Tuning a minibinder against an insect O-acetyl-ADP-ribose deacetylase

The target is an O-acetyl-ADP-ribose deacetylase 1-like protein from Endopterygota, or possibly one domain of it: MSNKELDFDKYLDQLRRTSISSEDRKIKEVFGDLFACPDEYSLAHCVAEDLSMGKGIAKAFKSKFKEVESLKGQRRKAGGVATLEVGDKRFIYYLVTKKESTAKPTYSSLHKSITGMKEHMVENDIKKLAMPRIGCGLDRLEWRDVSLILEDIFKDVTCDIVVYNNREFENKKSDKPNQKKGKKDNKSKKR

The starting design is a 65-residue minibinder with three helices: QNFFDPDDPDDQEYVRESAEVVQEEMAKGYSQEEAIAMFAYNTGFLHGNKTFFKSLRDYLDEQAQ

Predicted starting complex, target first:
């Protein structure tokens, strides 16, 4: 009997093969402060089931929006999403992607959480969403793959999705993916 | 807005954990600045936090001594 994780690996392989340079992409990436985005944008970020929110951008979400006990009361497990209404047609989505803050998410748990968020957005007519590059960094998922998952989940939904990135690195290092290490002239300039 | 405090022990641990990710890329042959750029690209989120990246670089420089 096939494993769901094995089927998900095939799903990701298919997404990676379908070119990503299309002007039809749903997601727009900008440089700026996520928390300065216009108030009509709902927000999303990743959390563990224990909702500790002790590191990274989750600290800022905890500080700004609080309500940790209300979120815990929703009892979401990995693959779920907790929600906090913070204004008329404005929600904060807590993508529950792992069991504990020290665990790592899977692409499967992230996909399930994003799908739940999408369903909630459709049911509540939420059409503007802003987020960081979720699931990456210490969570070890690759943004290329996460962005492909986002594009696939939202492909048939009318919405405006904005991902906020680090402005400092736009000026020095391009957002273009690095190639495999090219040894020859990679900083052969020196003084 | 700044959600990184270089004197907060939890944020110091975050710097150390981030450095581990960067060092893994350096072990593949990338320079420190290439590996930092890859981490920043991947995380996008630590956007606007110059203090974090200064702390990360300082830590990585100390580890290289």
């Amino acid at each position: 009997m096939s494993n769901k994780e094995l089927d998900f690996d095939k799903y990701l392989d298919q997404l990676r093969r379908t070119s990503i340079s299309s002007e039809d992409r749903k997601i727009k990436e900008v440089f700026g402060d996520l928390f300065a985005c216009p108030d009509e944008y709902s927000l999303a970020h990743c959390v563990a089931e224990d909702l500790s929110m002790g590191k990274g951008i989750a600290k800022a979400f905890k500080s700004k929006f609080k309500e940790v006990e209300s979120l815990k009361g929703q009892r979401r497990k990995a693959g779920g999403v907790a929600t906090l209404e913070v204004g008329d047609k404005r929600f904060i989505y807590y993508l529950v992607t792992k069991k504990e803050s020290t665990a790592k998410p899977t692409y499967s748990s992230l996909h399930k959480s994003i799908t739940g968020m999408k369903e909630h957005m459709v049911e509540n007519d939420i059409k503007k969403l802003a987020m960081p590059r979720i699931g990456c960094g210490l969570d070890r998922l690759e943004w290329r793959d996460v962005s492909l998952i986002l594009e696939d989940i939202f492909k048939d939904v009318t919405c405006d999705i904005v991902v906020y990135n680090n402005r400092e690195f736009e000026n020095k290092k391009s957002d273009k993916p690095n190639q495999k290490k090219g040894k020859k002239d990679n900083k052969s300039k020196k003084r | 807005q700044n959600f990184f405090d270089p004197d907060d022990p939890d944020d110091q641990e975050y710097v150390r954990e981030s450095a581990e990710v960067v060092q893994e890329e350096m072990a593949k042959g990338y320079s420190q600045e290439e590996a930092i750029a890859m981490f920043a690209y991947n995380t996008g989120f630590l956007h606007g936090n110059k203090t974090f990246f200064k702390s990360l670089r300082d830590y990585l420089d100390e580890q290289a001594q």

The site is built largely from target loops. The binder's first helix lies along the target's Lys55, Gly56 and Leu138, and acidic side chains in and just before that helix form salt bridges with the target's Lys55, Lys59 and Arg140. The second helix meets the target around Arg133 and Gly137, and the loop after it reaches the target's Gly32, Ile57 and Asn166. The third helix sits by the target's Phe169.

Every structure and every effect on binding described here comes from computation, with no experiment behind it. Each variant is made from the current lead, meaning the best design so far, and compared with it. Swaps always refer to binder positions.

The first variant is M38T/A40V. The binder's Met38 and Ala40 are both in the second helix, and neither has a steady contact with the target. All told, the variant is predicted to bind about as strongly as the starting design. The pose shifts, with Thr38 meeting the target's Lys173 and Val40 meeting its Asn166, while the binder's His47 loses its own contact with Asn166. The gains and the loss may simply offset each other. The starting design remains the current lead.

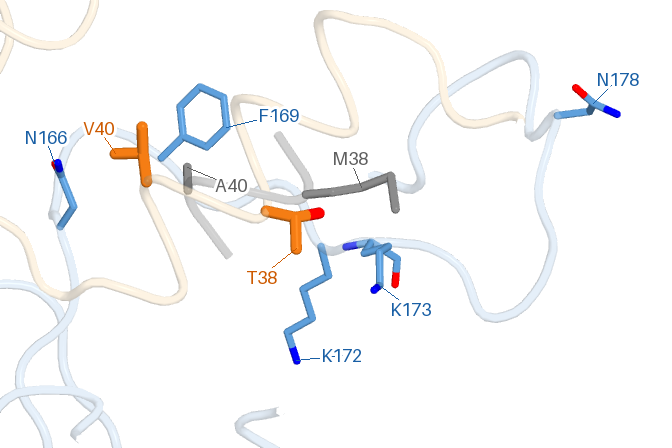
M38T/A40V near the target's Asn166, Phe169 and Lys173, with old side chains in gray, new ones in orange and target residues in blue. In every panel, a dashed line is a polar contact in that particular model; the text follows the consensus of the predictions, so the two can differ.

H47F changes the loop after the second helix, where the binder's His47 rests against the target's Gly32 and Asn166. The predicted effect on binding is roughly neutral. The binder settles differently, and Phe47 lies against the target's Phe169 instead. Two aromatic rings are reasonable partners, but here the swap seems to trade one set of contacts for another of similar worth. It is not kept.

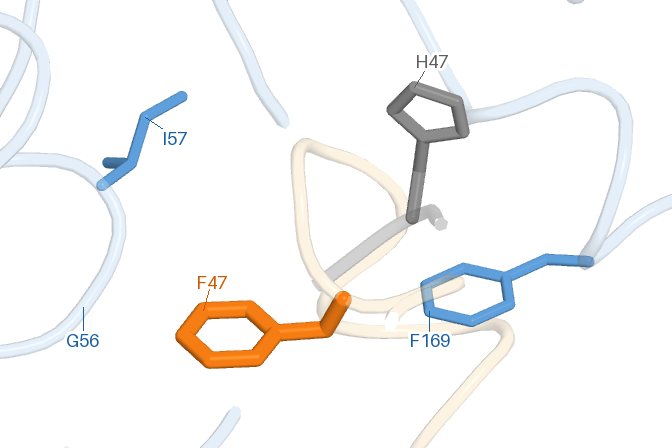
H47F with the target's Gly56, Ile57 and Phe169, the old binder laid onto the new pose.

In E13D/F39D, the binder's Glu13 is a first-helix residue that only grazes the target's Lys55, while Phe39, in the second helix, sits against the target's Gly137. Following these swaps, the binder is predicted to bind more weakly, and the lead is unchanged. The variant has no reliable docked structure, so there are no new contacts to inspect. A glycine leaves backbone exposed for a flat ring to cover, which a short, charged aspartate would do poorly. Aspartate is also a weak helix former, so either swap could contribute.

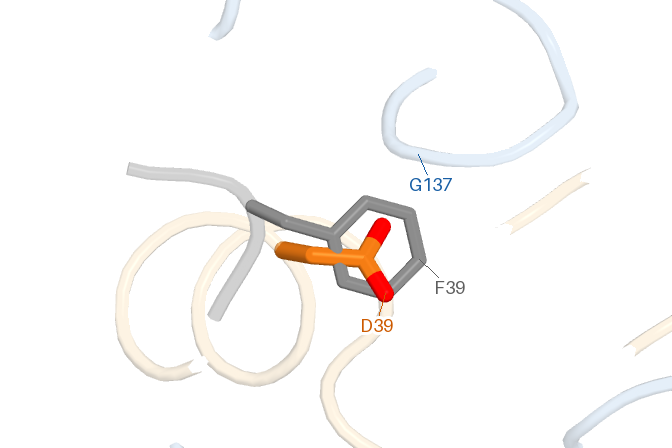
F39D beside the target's Gly137.

G44A/H47F makes two swaps in the loop after the second helix. The binder's Gly44 has a backbone-to-backbone hydrogen bond with the target's Asn166, and His47 touches the target's Gly32 and Asn166. With this pair, the binder ends up with far better predicted binding, and the variant becomes the current lead.

In the shifted pose, Ala44 hydrogen-bonds to the backbone of the target's Leu34 and nestles against its Tyr164 and Asn165. Phe47 covers the target's Phe31, Gly32, Asp33 and Asn166. The binder's Thr43 also gains a hydrogen bond to Asn166, and its Asn42 reaches the target's Gly137. Alanine's methyl group plausibly fills a small space and stiffens the loop. Since H47F alone made little difference, G44A appears to be needed, though it may work only in partnership with the phenylalanine.

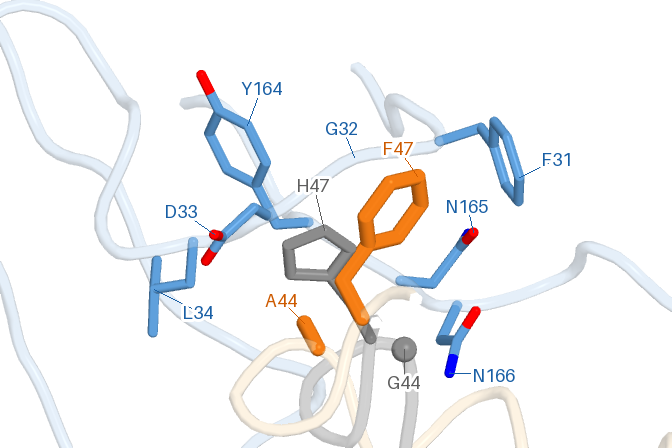
G44A/H47F with the target's Phe31 to Leu34 and Tyr164 to Asn166, the old binder laid onto the new pose.

A44H puts a larger, polar ring in place of the alanine that meets the target's Leu34, Tyr164 and Asn165. Taken on its own, the swap appears to strongly disfavor binding in the model. The pose moves, and His44 ends up against the target's Pro132 and Arg133, hydrogen-bonding to the arginine's backbone. The binder's Asn42 loses the target's Cys136 and Gly137, and Thr43 loses its hydrogen bond to Asn166. Histidine is probably too big for the alanine's niche and pulls the loop out of place. Ala44 stays.

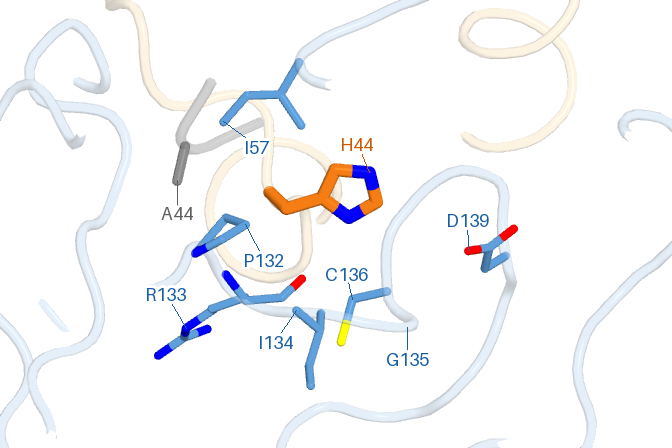
A44H with the target's Pro132, Arg133 and Cys136, the old binder laid onto the new pose.

F47R replaces the binder ring that lies over the target's Phe31, Gly32, Asp33 and Asn166. Overall, this variant is predicted to bind much more weakly, and it cannot be placed on the target with any certainty. Arginine might look like a partner for the target's Asp33, but the result suggests that this patch is better served by a flat, uncharged surface than by a long, flexible, charged side chain. Phe47 stays.

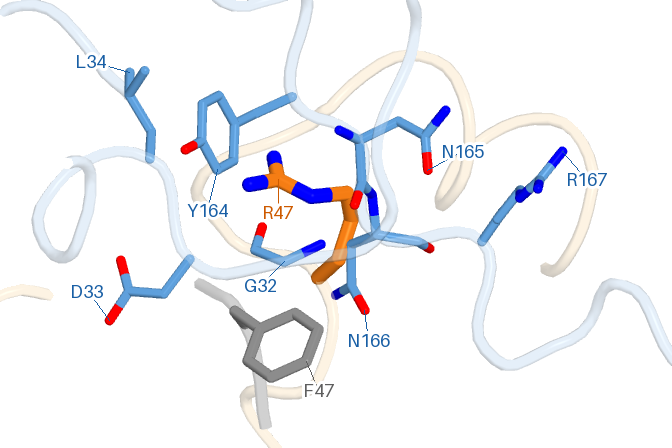
F47R with the target's Gly32, Asp33 and Asn166.

A37Q/G48D alters the binder's Ala37, which touches the target's Phe169 from the second helix, and its Gly48, a loop residue that brushes Asn166. The computed verdict on binding is strongly unfavorable, and the pair is dropped. Gln37 still touches Phe169 and Asp48 still brushes Asn166, so the contacts do not explain the loss. The loop may need a backbone shape that glycine adopts easily, but the two swaps cannot be separated here.

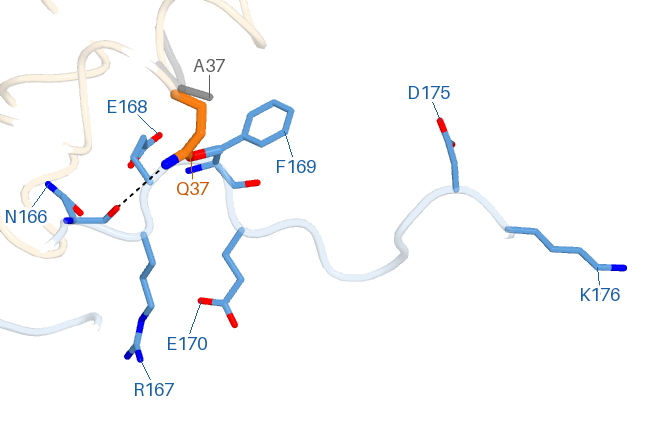
A37Q with the target's Asn166 to Glu170.

A40G/L46V trims the binder's Ala40, in the second helix, and Leu46, in the following loop, both in only slight contact with the target's Asn166. After these swaps, the binder is expected to bind much more weakly, so neither is carried forward. Gly40 skims the target's Asn166 and Phe169, and Val46 has no lasting contact. As the pose shifts, a few contacts appear elsewhere, but the binder's Phe3 leaves the target's Phe35, Asn42 leaves Gly137, and Thr43 loses its hydrogen bond to Asn166. The original residues may help hold the helix end and loop in shape.

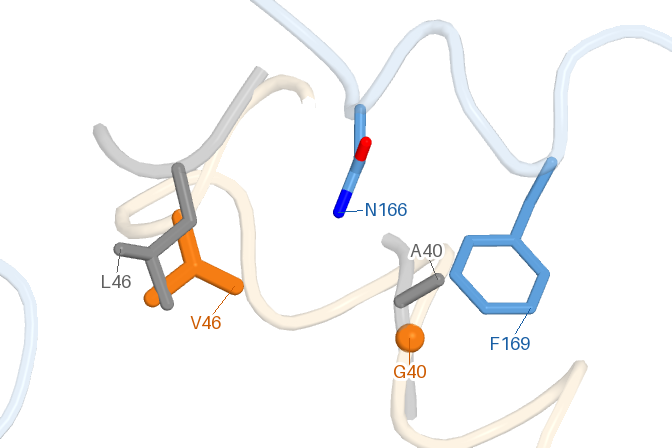
A40G/L46V with the target's Asn166 and Phe169.

E24K/F45Y involves the binder's Glu24, which forms a salt bridge from the first helix to the target's Arg140, and its Phe45, a loop residue seated among the target's Phe35, Gly56, Ile57 and Ala60. Here the binder comes out with far worse predicted binding and no dependable pose. Both swaps are suspect: lysine sets a positive charge opposite an arginine, and tyrosine brings a hydroxyl group into mostly nonpolar surroundings. The current lead stands.

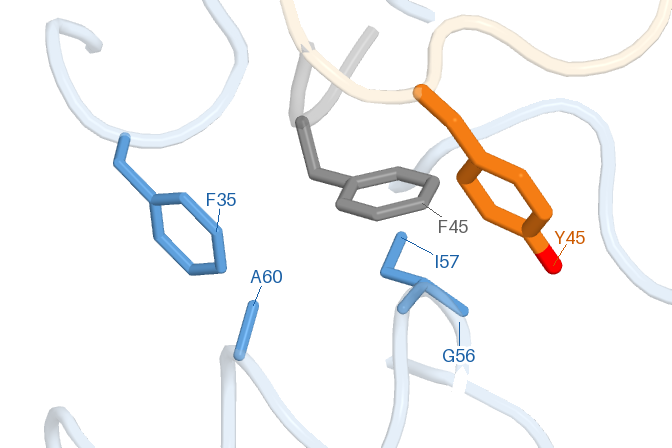
F45Y with the target's Phe35, Gly56, Ile57 and Ala60.

E34G removes a side chain from the second helix, where the binder's Glu34 only just reaches the target's Ser174. By itself, the swap appears to favor binding in the model, and it joins G44A/H47F in the current lead. Gly34 makes no steady contact with the target, so no new interaction accounts for the gain. Removing a negative charge near the target's Asp175 might help, but that is a guess.

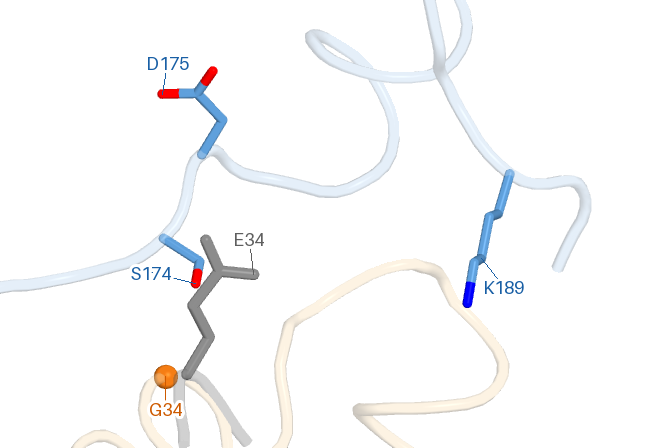
E34G with the target's Ser174, Asp175 and Lys189.

E33R/T43I changes the binder's Glu33, a second-helix residue with no regular target contact, and Thr43, which hydrogen-bonds to the target's Asn166 through both backbone and side chain. All told, the variant is predicted to bind much more weakly, with no trustworthy pose, and it is set aside. Isoleucine is branched like threonine but has no hydroxyl to offer Asn166. That is a likely cause, although the charge reversal at position 33 may also matter.

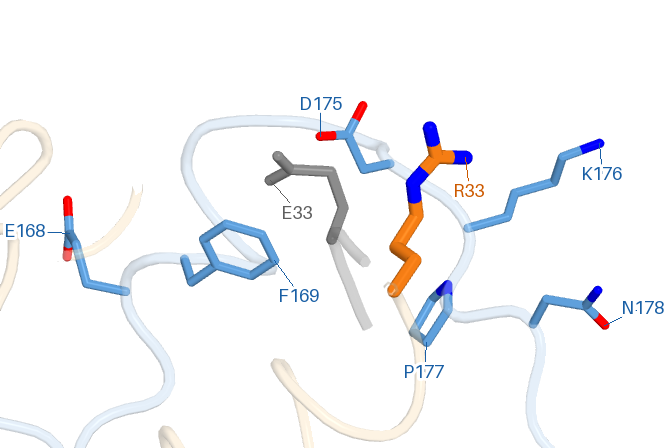
E33R with the target's Glu168, Phe169 and Asp175.

E13G/E20D shortens two glutamates on the binder's first helix, Glu13 at the edge of the target's Lys55 and Glu20 at the edge of its Arg140. The prediction for binding is strongly unfavorable, and the placement on the target becomes uncertain. Glycine and aspartate both support a helix less well than glutamate, so the pair may loosen the first helix as well as drawing negative charge back from a positive surface. Both glutamates stay.

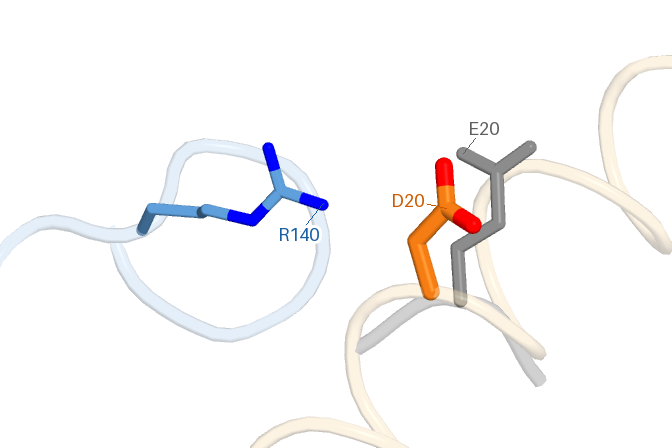
E20D beside the target's Arg140.

A44G/F53R restores the original glycine where the binder's Ala44 meets the target's Leu34, Tyr164 and Asn165. It also replaces the binder's Phe53, which leans on the target's Glu168 from the third helix. Following these swaps, modelled binding is far weaker, and no clear pose emerges. This fits the idea that the methyl group at 44 matters, but losing a large nonpolar residue at 53 could also disturb the binder's fold. Neither swap is kept.

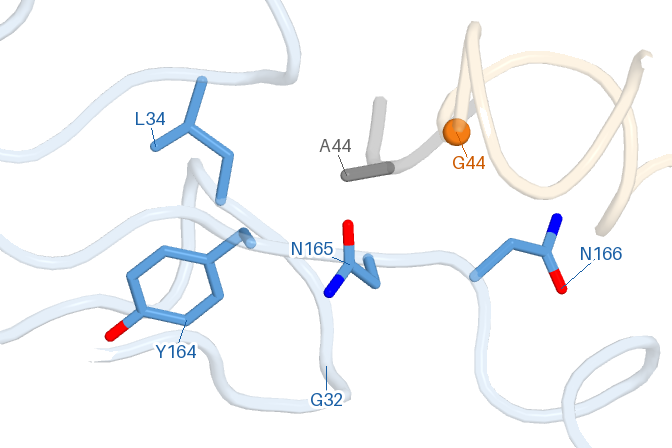
A44G with the target's Leu34, Tyr164 and Asn165.

V21Q acts on the first helix, where the binder's Val21 sits against the target's Leu138 and Arg140. With this swap, the binder ends up far worse in predicted binding and lacks a well-defined position on the target. A compact, nonpolar valine suits a leucine and the hydrocarbon stem of an arginine, whereas glutamine is probably too long and polar for that spot. Val21 stays.

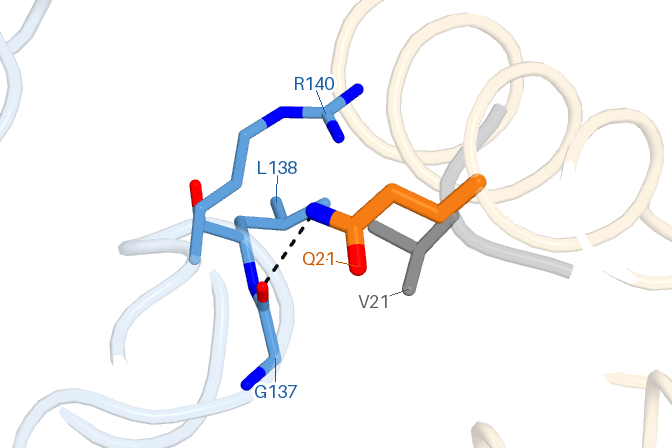
V21Q with the target's Gly137, Leu138 and Arg140.

D10L replaces the binder's Asp10, which lightly touches the target's Gly54, Lys55 and Lys59 from the first helix. In isolation, the swap is predicted to disfavor binding, and it is not adopted. Leu10 rests on Gly54, and the binder's Glu13 gains a salt bridge to Lys55. However, the binder's Ala40 loses the target's Arg167, and Leu46 loses a backbone hydrogen bond to Asn166. A negative charge near these lysines may be worth more than added nonpolar contact.

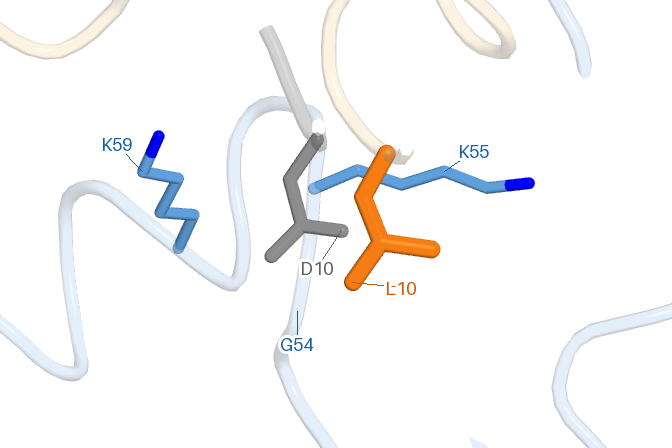
D10L with the target's Gly54, Lys55 and Lys59.

K28Q/E33D changes the binder's Lys28, a first-helix residue in faint contact with the target's Pro177, and Glu33, which has no steady partner on the target. Altogether, the variant is predicted to bind much more weakly, and the lead is retained. Gln28 keeps the faint contact and Asp33 still has none, so the contacts leave this result unexplained.

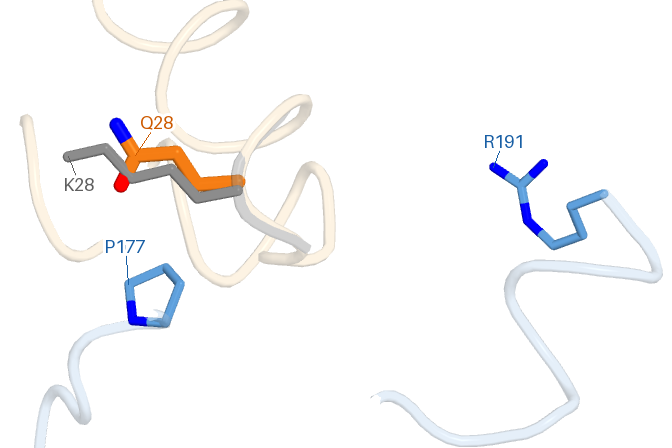
K28Q with the target's Pro177 and Arg191.

The best design overall carries E34G/G44A/H47F. It is predicted to bind far better than the starting design, with a confidently modelled interface: QNFFDPDDPDDQEYVRESAEVVQEEMAKGYSQEGAIAMFAYNTAFLFGNKTFFKSLRDYLDEQAQ

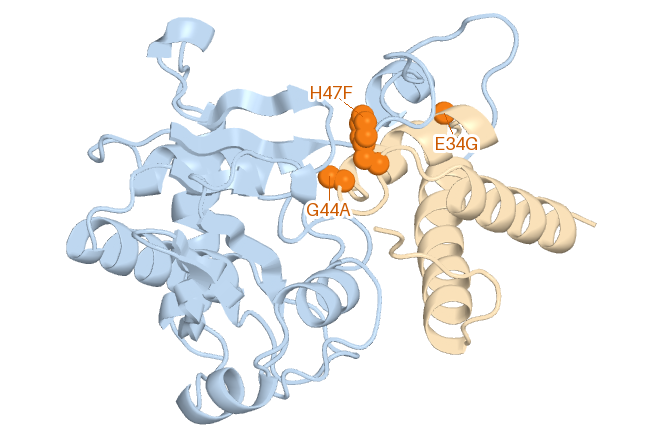
The whole final complex, with the target in pale blue, the binder in pale orange and the side chains that differ from the start as orange spheres.

The predictions favor a binder whose loop from 43 to 47 fits closely against the target. The clearest preferences are a small alanine at 44, against the target's Leu34, Tyr164 and Asn165, and a phenylalanine at 47 over the target's Phe31 to Asp33. Evidence from paired swaps also supports threonine at 43 to hydrogen-bond with the target's Asn166, phenylalanine at 45 by its Phe35 and Ile57, and phenylalanine at 39 over its Gly137.

On the first helix, the predictions favor a compact, nonpolar residue at 21 against the target's Leu138, surrounded by acidic side chains. The binder's Asp8 and Asp11 pair with the target's Lys59, Glu17 with Lys55, and Glu24 with Arg140, although none of these salt bridges is tested alone. Aspartate is preferred to leucine at 10, and glycine to glutamate at 34, the latter for no clear reason.

The changes to avoid, by these predictions, are a bulky ring at 44, a positive charge at 47, a longer polar side chain at 21, and loss of negative charge opposite the target's lysines and Arg140. Positions that hardly touch the target also call for care, since several variants confined to them have much weaker predicted binding.